# Shaping a Minibinder for a Pseudomonas Lipoprotein

A methionine, long, flexible and hydrophobic, marked one end of the binding site, on a short helix beside a stretch of β-strand. The target was a putative lipoprotein from Pseudomonas, possibly a single domain of it, and the binder was a 68-residue miniprotein. All structures and changes in binding were computed, and none was checked by experiment.

Target sequence: MAQDRLHQSRYDKPVFIAIAEHDSVLDTDYVLDNFSQRFSNPASRLIWYGDLPARAANTPRVEVRKDYLPEYRISRFSHMGLLFSADNPLYGVSGSQRICWNGQSTPDTAKCMAGEPVWYSDWGYTEPGKIHARLTFNPYFEWQTQVMLGVLNATQ

Starting binder: MEEDEDGARIEVAFPFYFPFPSEPFLAIYQDGDEVKLYLKLDEDNIYSKDVIKQAKELVKIVKKKLSS

Co-folded model of the target and the binder:
């Protein structure tokens, strides 16, 4: 069903899309591989947070940003974080709402809840020697907003 | 969806599904006379209210900047 609609559903108006490469829920490769053909408008943009695979290196209108940011202790992006700036009072860098339920071991979850330093990632990602919390902020939020506005201005 | 701005050509809404195959997390697209902001809601209900609130703030930011 989705495949048949894809082949018949080209869209010629501007579209903004943002996606994290390592999203644990979405088929991100499918979104990436079909973006250029399905959304042909010159103003359409896809933001890819991660490493762009070699097969997609020449895909037009894709904007790429690294999702490993050790200065923020970010191991990889989560989709929740795309909506919040780094200075958000709940979910930003110094925000009050740390999410320790991230698919890690019970001892590591407890250390996260106790306030120990963490790395940020998406559900189920673990690294030896590191304690994880859910990434809830996007250091690129302002840039993401500018890309979004560029697409929206083209719809006018 | 809400129409808080007079004369706006852009109405930002939160559809429960993306009308094209393969769902992104965040997308903005045109549907008729409306510009829609699609947001895939987090399945973790504990944070869904904060995500929805932030998405509404994004709508306000977008409408303000586009009305200039």
């Amino acid at each position: 069903m989705a495949q048949d609609r894809l082949h018949q559903s080209r869209y010629d108006k501007p579209v903004f899309i943002a996606i994290a490469e390592h999203d644990s829920v979405l088929d991100t490769d499918y979104v990436l591989d079909n973006f250029s053909q399905r959304f042909s408008n010159p103003a359409s943009r896809l933001i890819w947070y991660g490493d762009l695979p070699a097969r997609a290196a020449n895909t037009p209108r894709v904007e790429v940003r690294k999702d490993y940011l050790p200065e923020y202790r970010i191991s990889r992006f989560s989709h929740m974080g795309l909506l919040f700036s780094a200075d958000n009072p709940l979910y930003g860098v110094s925000g009050s709402q740390r999410i320790c339920w991230n698919g890690q071991s019970t001892p590591d979850t407890a250390k996260c809840m106790a306030g120990e330093p963490v790395w940020y990632s998406d559900w189920g990602y673990t690294e030896p020697g590191k304690i994880h919390a859910r990434l809830t902020f996007n250091p690129y939020f302002e840039w993401q907003t500018q890309v979004m506005l560029g697409v929206l201005n083209a719809t006018q | 969806m809400e129409e808080d701005e007079d004369g706006a050509r852009i109405e930002v809404a939160f559809p429960f599904y993306f009308p094209f195959p393969s769902e992104p997390f965040l997308a903005i697209y045109q549907d008729g006379d409306e510009v829609k902001l699609y947001l895939k809601l987090d399945e973790d209900n504990i944070y869904s209210k904060d995500v929805i609130k932030q998405a509404k703030e994004l709508v306000k930011i977008v409408k303000k900047k586009l009305s200039s």

The binder's second strand paired with target F16 and A18, while its helix lay across target M80, L83, F84 and L152. Each round made substitutions in the best binder so far, called the reference.

## Round 1

L to T at position 66 left predicted affinity essentially unchanged, so the reference stayed. Both side chains rested on target L152, suggesting that this helix position tolerated a smaller, more polar residue.

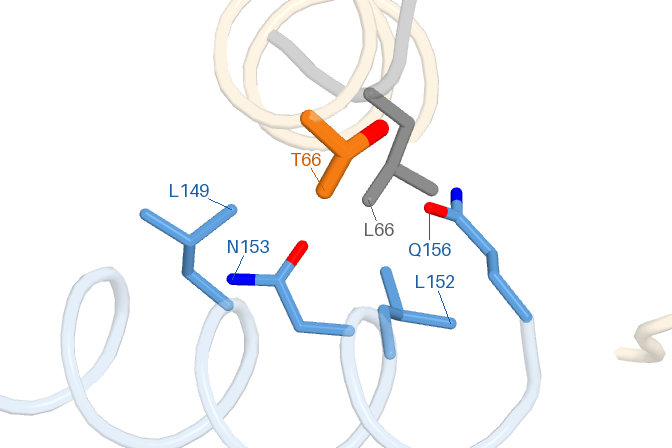
L to T at position 66 near target L149, L152 and N153, with the old side chain gray, the new one orange and target residues blue. Dashes in these pictures mark polar contacts in a single prediction; only those that persist from model to model count as bonds in the text.

## Round 2

F to M at position 20 ranked level with the reference and was not kept. The loop phenylalanine had lain against target Y11 and F39, whereas methionine reached V31, perhaps trading one hydrophobic contact for another.

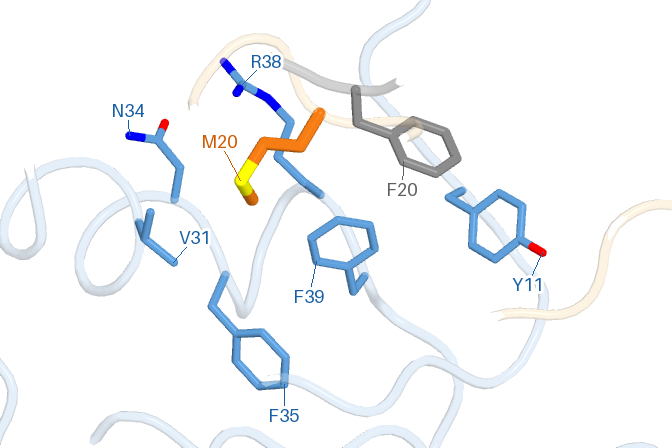
F to M at position 20, with target Y11, V31 and F39.

## Round 3

Q to F at position 54, L to R at 58 and K to A at 65 were together predicted to diminish binding. The original helix residues had touched target L83 and F84, F141, and L149, respectively. The variant had no reliable pose, and no single substitution could be blamed.

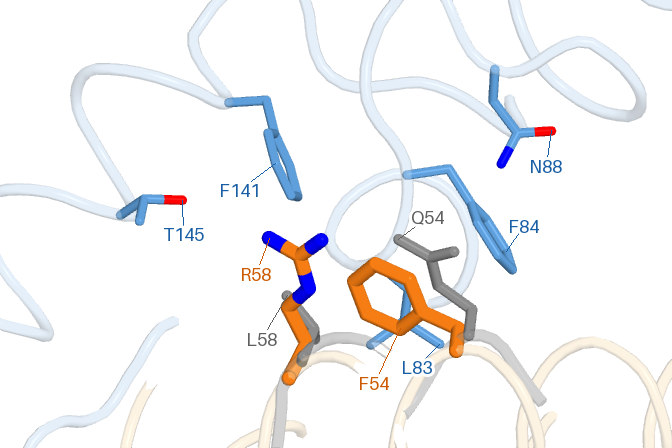
Q to F at position 54 and L to R at 58, with target L83, F84 and F141.

## Round 4

Q to F at position 54, alone, also lowered predicted affinity and left the pose uncertain. Glutamine had hydrogen-bonded to the backbone of target L83 while lying against L83 and F84. Phenylalanine cannot make that side-chain bond, a plausible reason for the decline.

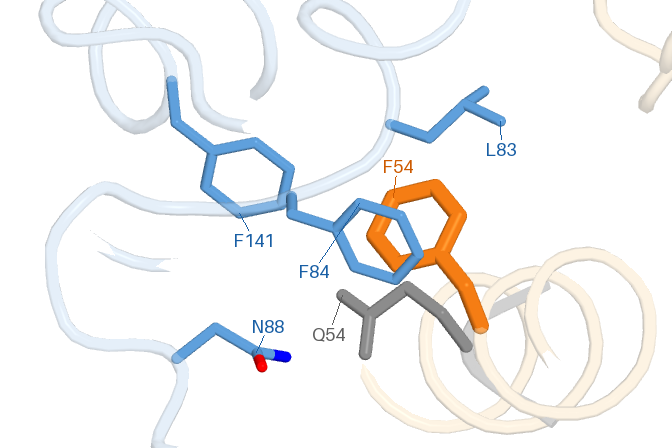
Q to F at position 54, with target L83 and F84.

## Round 5

Y to I at position 29 was computed to be neutral and was not retained. Isoleucine kept this strand position's contact with target V15 and added Y11, so the ring appeared dispensable.

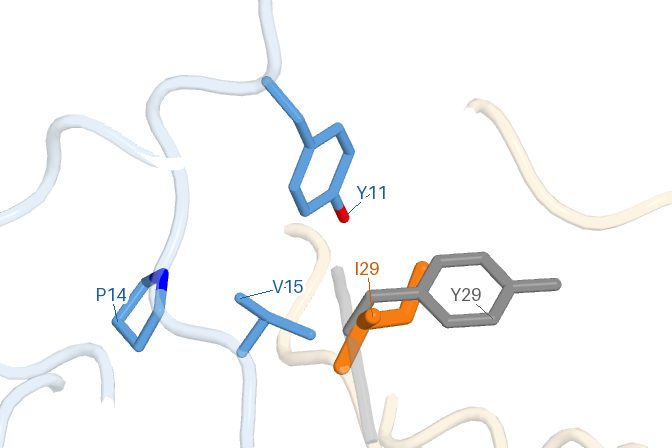
Y to I at position 29, with target Y11 and V15.

## Round 6

F to I at position 25, L to F at 26 and Y to R at 47 together ranked about the same, leaving the reference in place. In a shifted pose, binder I25 met target I19 and L26 instead of H79 and L83, and binder F26 added target M148. Binder R47 gave up target M80 and I99 for a backbone hydrogen bond with Y91. Gains and losses may have canceled.

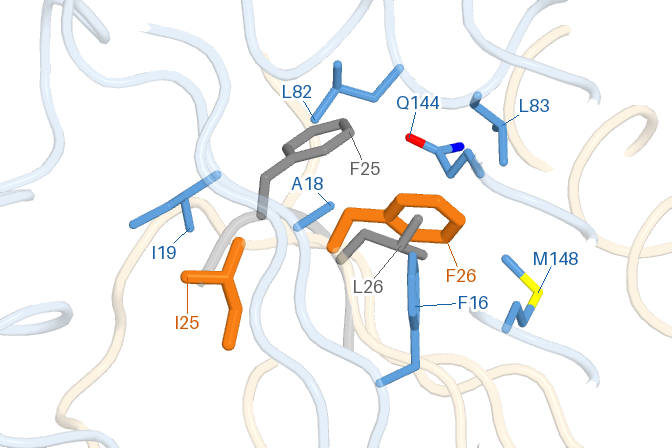
L to F at position 26 and F to I at 25, with target F16, I19, L83 and M148.

## Round 7

D to N at position 50 was predicted to boost binding and became the reference. Both helix residues lay against target Y91 and hydrogen-bonded to it, so the local contacts did not explain the gain. A neutral amide may cost less to bury than a carboxylate. Elsewhere, binder F25 moved from target L83 toward I19 and L26.

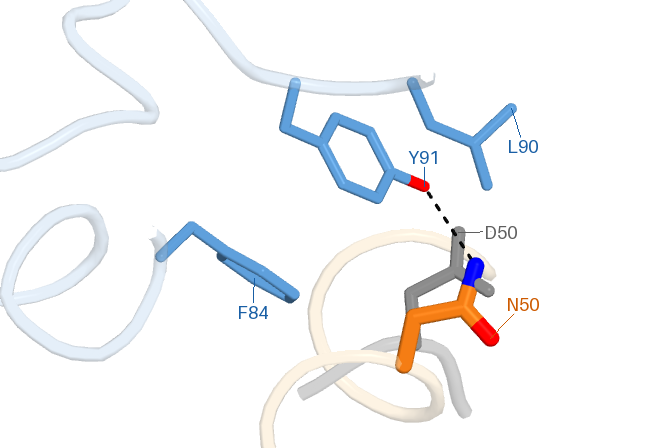
D to N at position 50, with target F84, L90 and Y91.

## Round 8

P to Q at position 19 with E to L at 43 was computed to be unfavorable, with no dependable pose. Binder P19 had contacted target S9 and R38, and binder E43 had formed a salt bridge with target R134. Losing that charge pair or the proline's rigidity could have contributed.

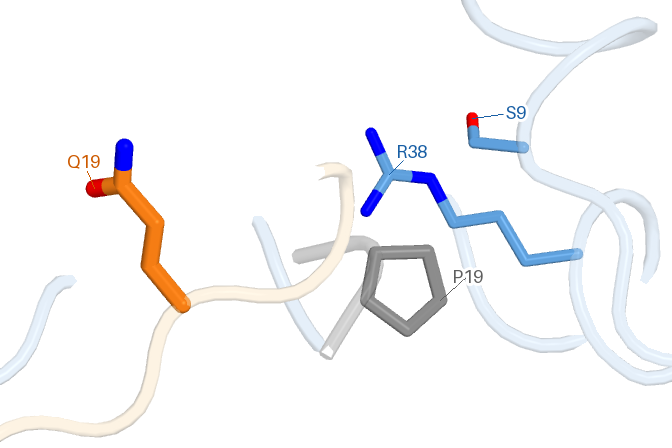
P to Q at position 19, laid onto the earlier pose, with target S9 and R38.

## Round 9

S to W at position 48 sharply reduced predicted affinity. The helix serine had only grazed target M80, and the variant could not be placed reliably. A bulky indole may have crowded this part of the interface.

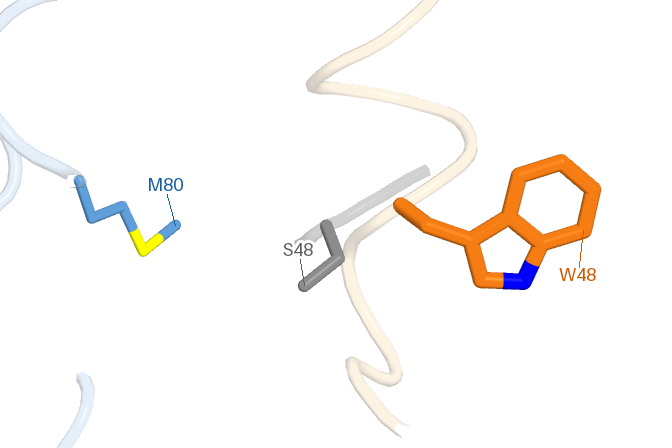
S to W at position 48, with target M80.

## Round 10

P to T at position 21, E to Y at 43 and Q to Y at 54 together ranked lower, without a trustworthy pose. The set replaced residues that had touched target Y30, paired with R134 and bonded to the L83 backbone, respectively. Their individual effects could not be separated.

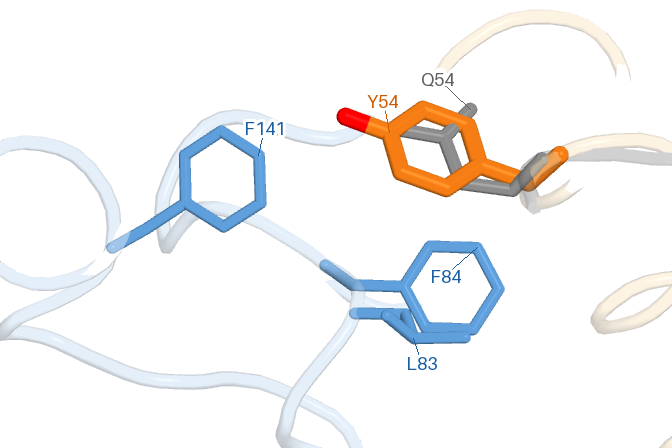
Q to Y at position 54, with target L83, F84 and F141.

## Round 11

I to Y at position 28 with Q to F at 54 was predicted to destabilize the complex, and no clear pose emerged. The strand isoleucine had nestled among target F16, M148 and L152. Tyrosine might have been too large there, but F54 had already been unfavorable alone.

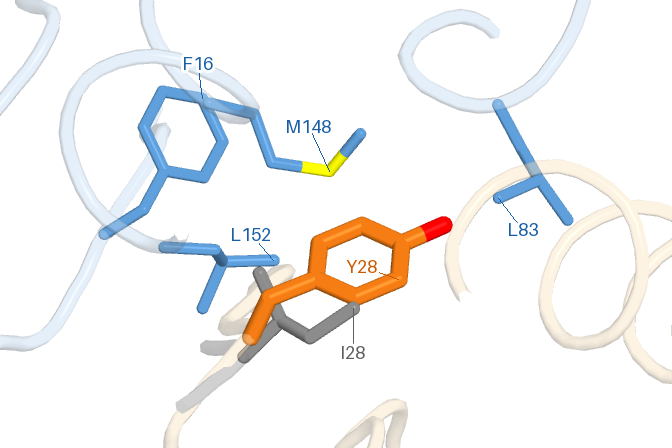
I to Y at position 28, with target F16, M148 and L152.

## Round 12

With P to I at position 21, Y to V at 29 and Q to W at 54, predicted affinity fell steeply and the pose was unresolved. Binder P21 had touched target Y30, and binder Y29 target Y11 and V15. Every variant with an aromatic residue at 54 had now ranked lower, although tryptophan's own share was unknown.

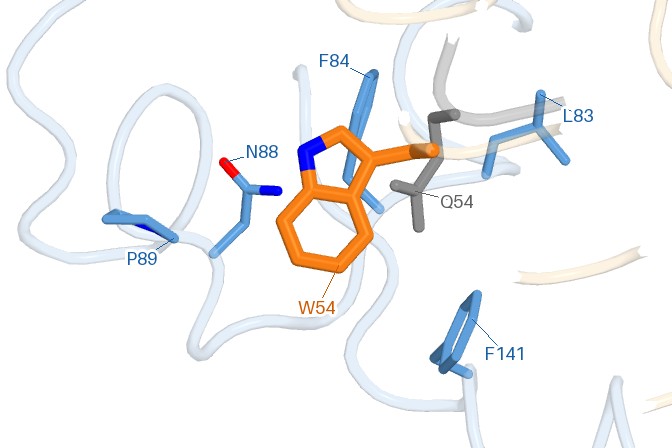
Q to W at position 54, with target L83, F84 and F141.

## Round 13

P to D at position 21 with S to I at 22 raised predicted affinity, and both were carried forward. Serine had only brushed target D27 and V31, whereas isoleucine settled against Y30, V31 and F39, a patch suited to a hydrophobic side chain. Aspartate only skimmed target Y30, where proline had rested, and R38. The new packing plausibly helped, but neither substitution was tested alone.

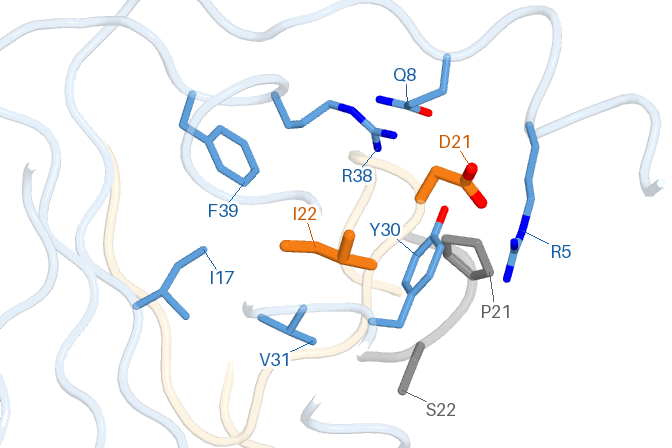
S to I at position 22 and P to D at 21, with the old binder laid onto the new pose near target Y30, V31, R38 and F39.

## Round 14

F to L at position 20 was predicted to weaken binding. Leucine still touched target Y11 and F39 and added S9, R10 and R38, but the backbone hydrogen bond with R38 disappeared. That loss may have mattered more than the ring, since methionine had been tolerated earlier.

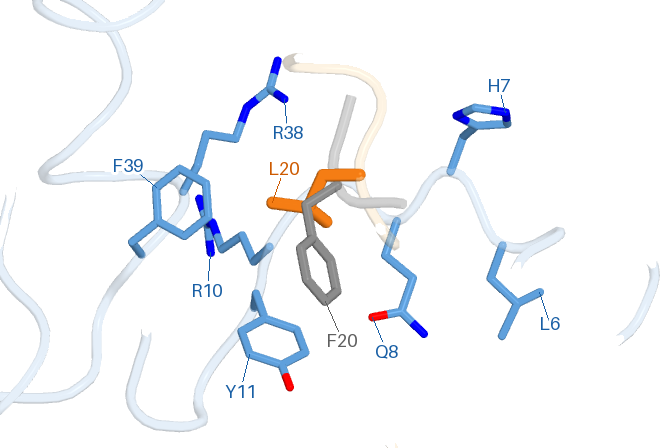
F to L at position 20, with target R10, Y11, R38 and F39.

## Round 15

F to P at position 25, I to V at 28 and Y to F at 47 were jointly predicted to stabilize the complex and formed the new reference. Proline stayed against target I19, L26 and H79 but lost a backbone hydrogen bond with A18. Valine preserved isoleucine's contacts. Phenylalanine remained among target M80, F84, Y91, I99 and T136, without tyrosine's bond to the M80 backbone. A stiffer loop or a less polar ring may have helped, though neither was isolated.

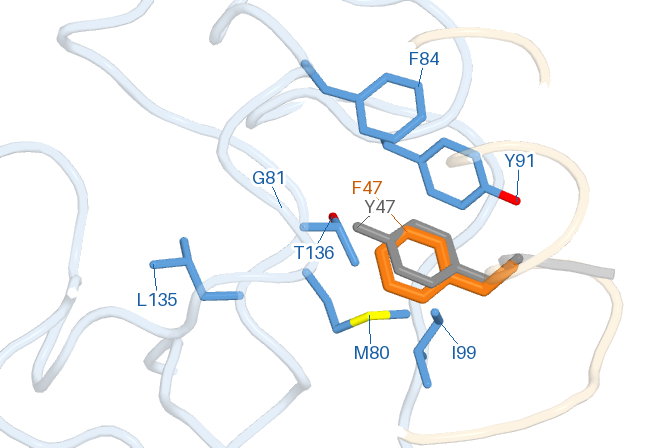
Y to F at position 47, with target M80, F84, Y91, I99 and T136.

## Round 16

P to L at position 19, Y to V at 29 and D to E at 31 together ranked lower. Position 19 remained marginal to the interface, near target Q8. Valine kept target V15 but lost Y11, to which glutamate made a new hydrogen bond. Binder D21 also lost its contact with target S9 and its backbone bond with R38, so the cost may have been indirect.

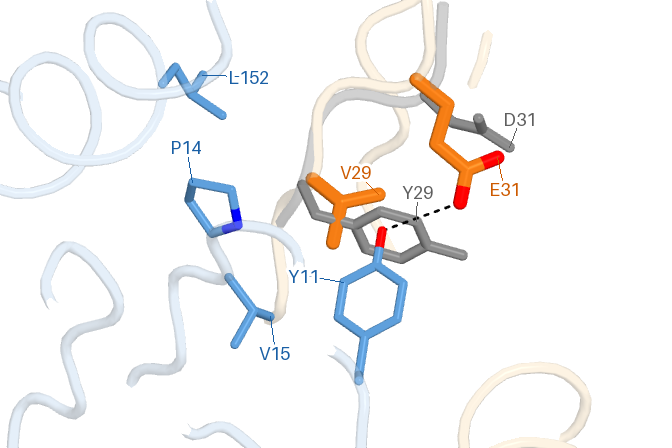
Y to V at position 29 and D to E at 31, with target Y11 and V15.

## Round 17

D to W at position 21, V to S at 28 and S to Y at 48 were computed to be strongly unfavorable together. Tryptophan scarcely reached target Y30 and forfeited the salt bridge that aspartate had by then formed with R38. Serine kept the strand pairing but lost target L152. Tyrosine leaned on target M80, while binder K40, L41 and D42 lost contacts with target H79 or M80, perhaps through crowding.

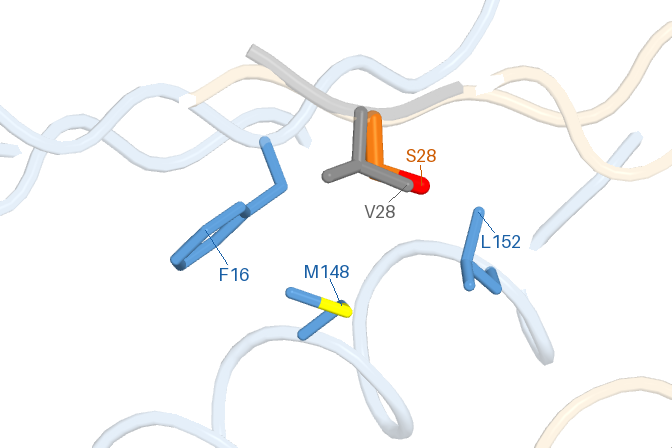
V to S at position 28, with target F16, M148 and L152.

## What the target favored

The round 15 design was the best overall and ranked far above the start, with a confidently predicted interface. It carried D21, I22, P25, V28, F47 and N50.

Final binder: MEEDEDGARIEVAFPFYFPFDIEPPLAVYQDGDEVKLYLKLDEDNIFSKNVIKQAKELVKIVKKKLSS

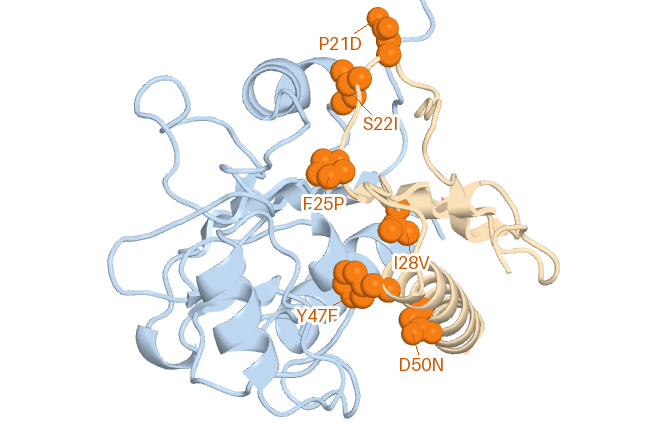
The final complex, with the target pale blue, the binder pale orange and side chains that differ from the start as orange spheres.

The predictions favored a strand paired with target F16 and A18, with hydrophobic side chains at binder positions 26 and 28. Along the binder helix, they favored F47 against target M80 and its neighbors, a neutral amide at 50 beside target Y91, and Q54 bonded to the target L83 backbone. In the binder loops, the preferred design placed F20 and I22 against target F39, P25 beside target H79, and acidic residues at 21 and 43 opposite target R38 and R134.

The clearest substitutions to avoid were phenylalanine at binder position 54, tryptophan at 48 and leucine at 20, each predicted to diminish binding on its own. Other aromatics at 48 or 54, serine or tyrosine at 28, and removal of either salt bridge were disfavored only in combinations, so those warnings were less certain.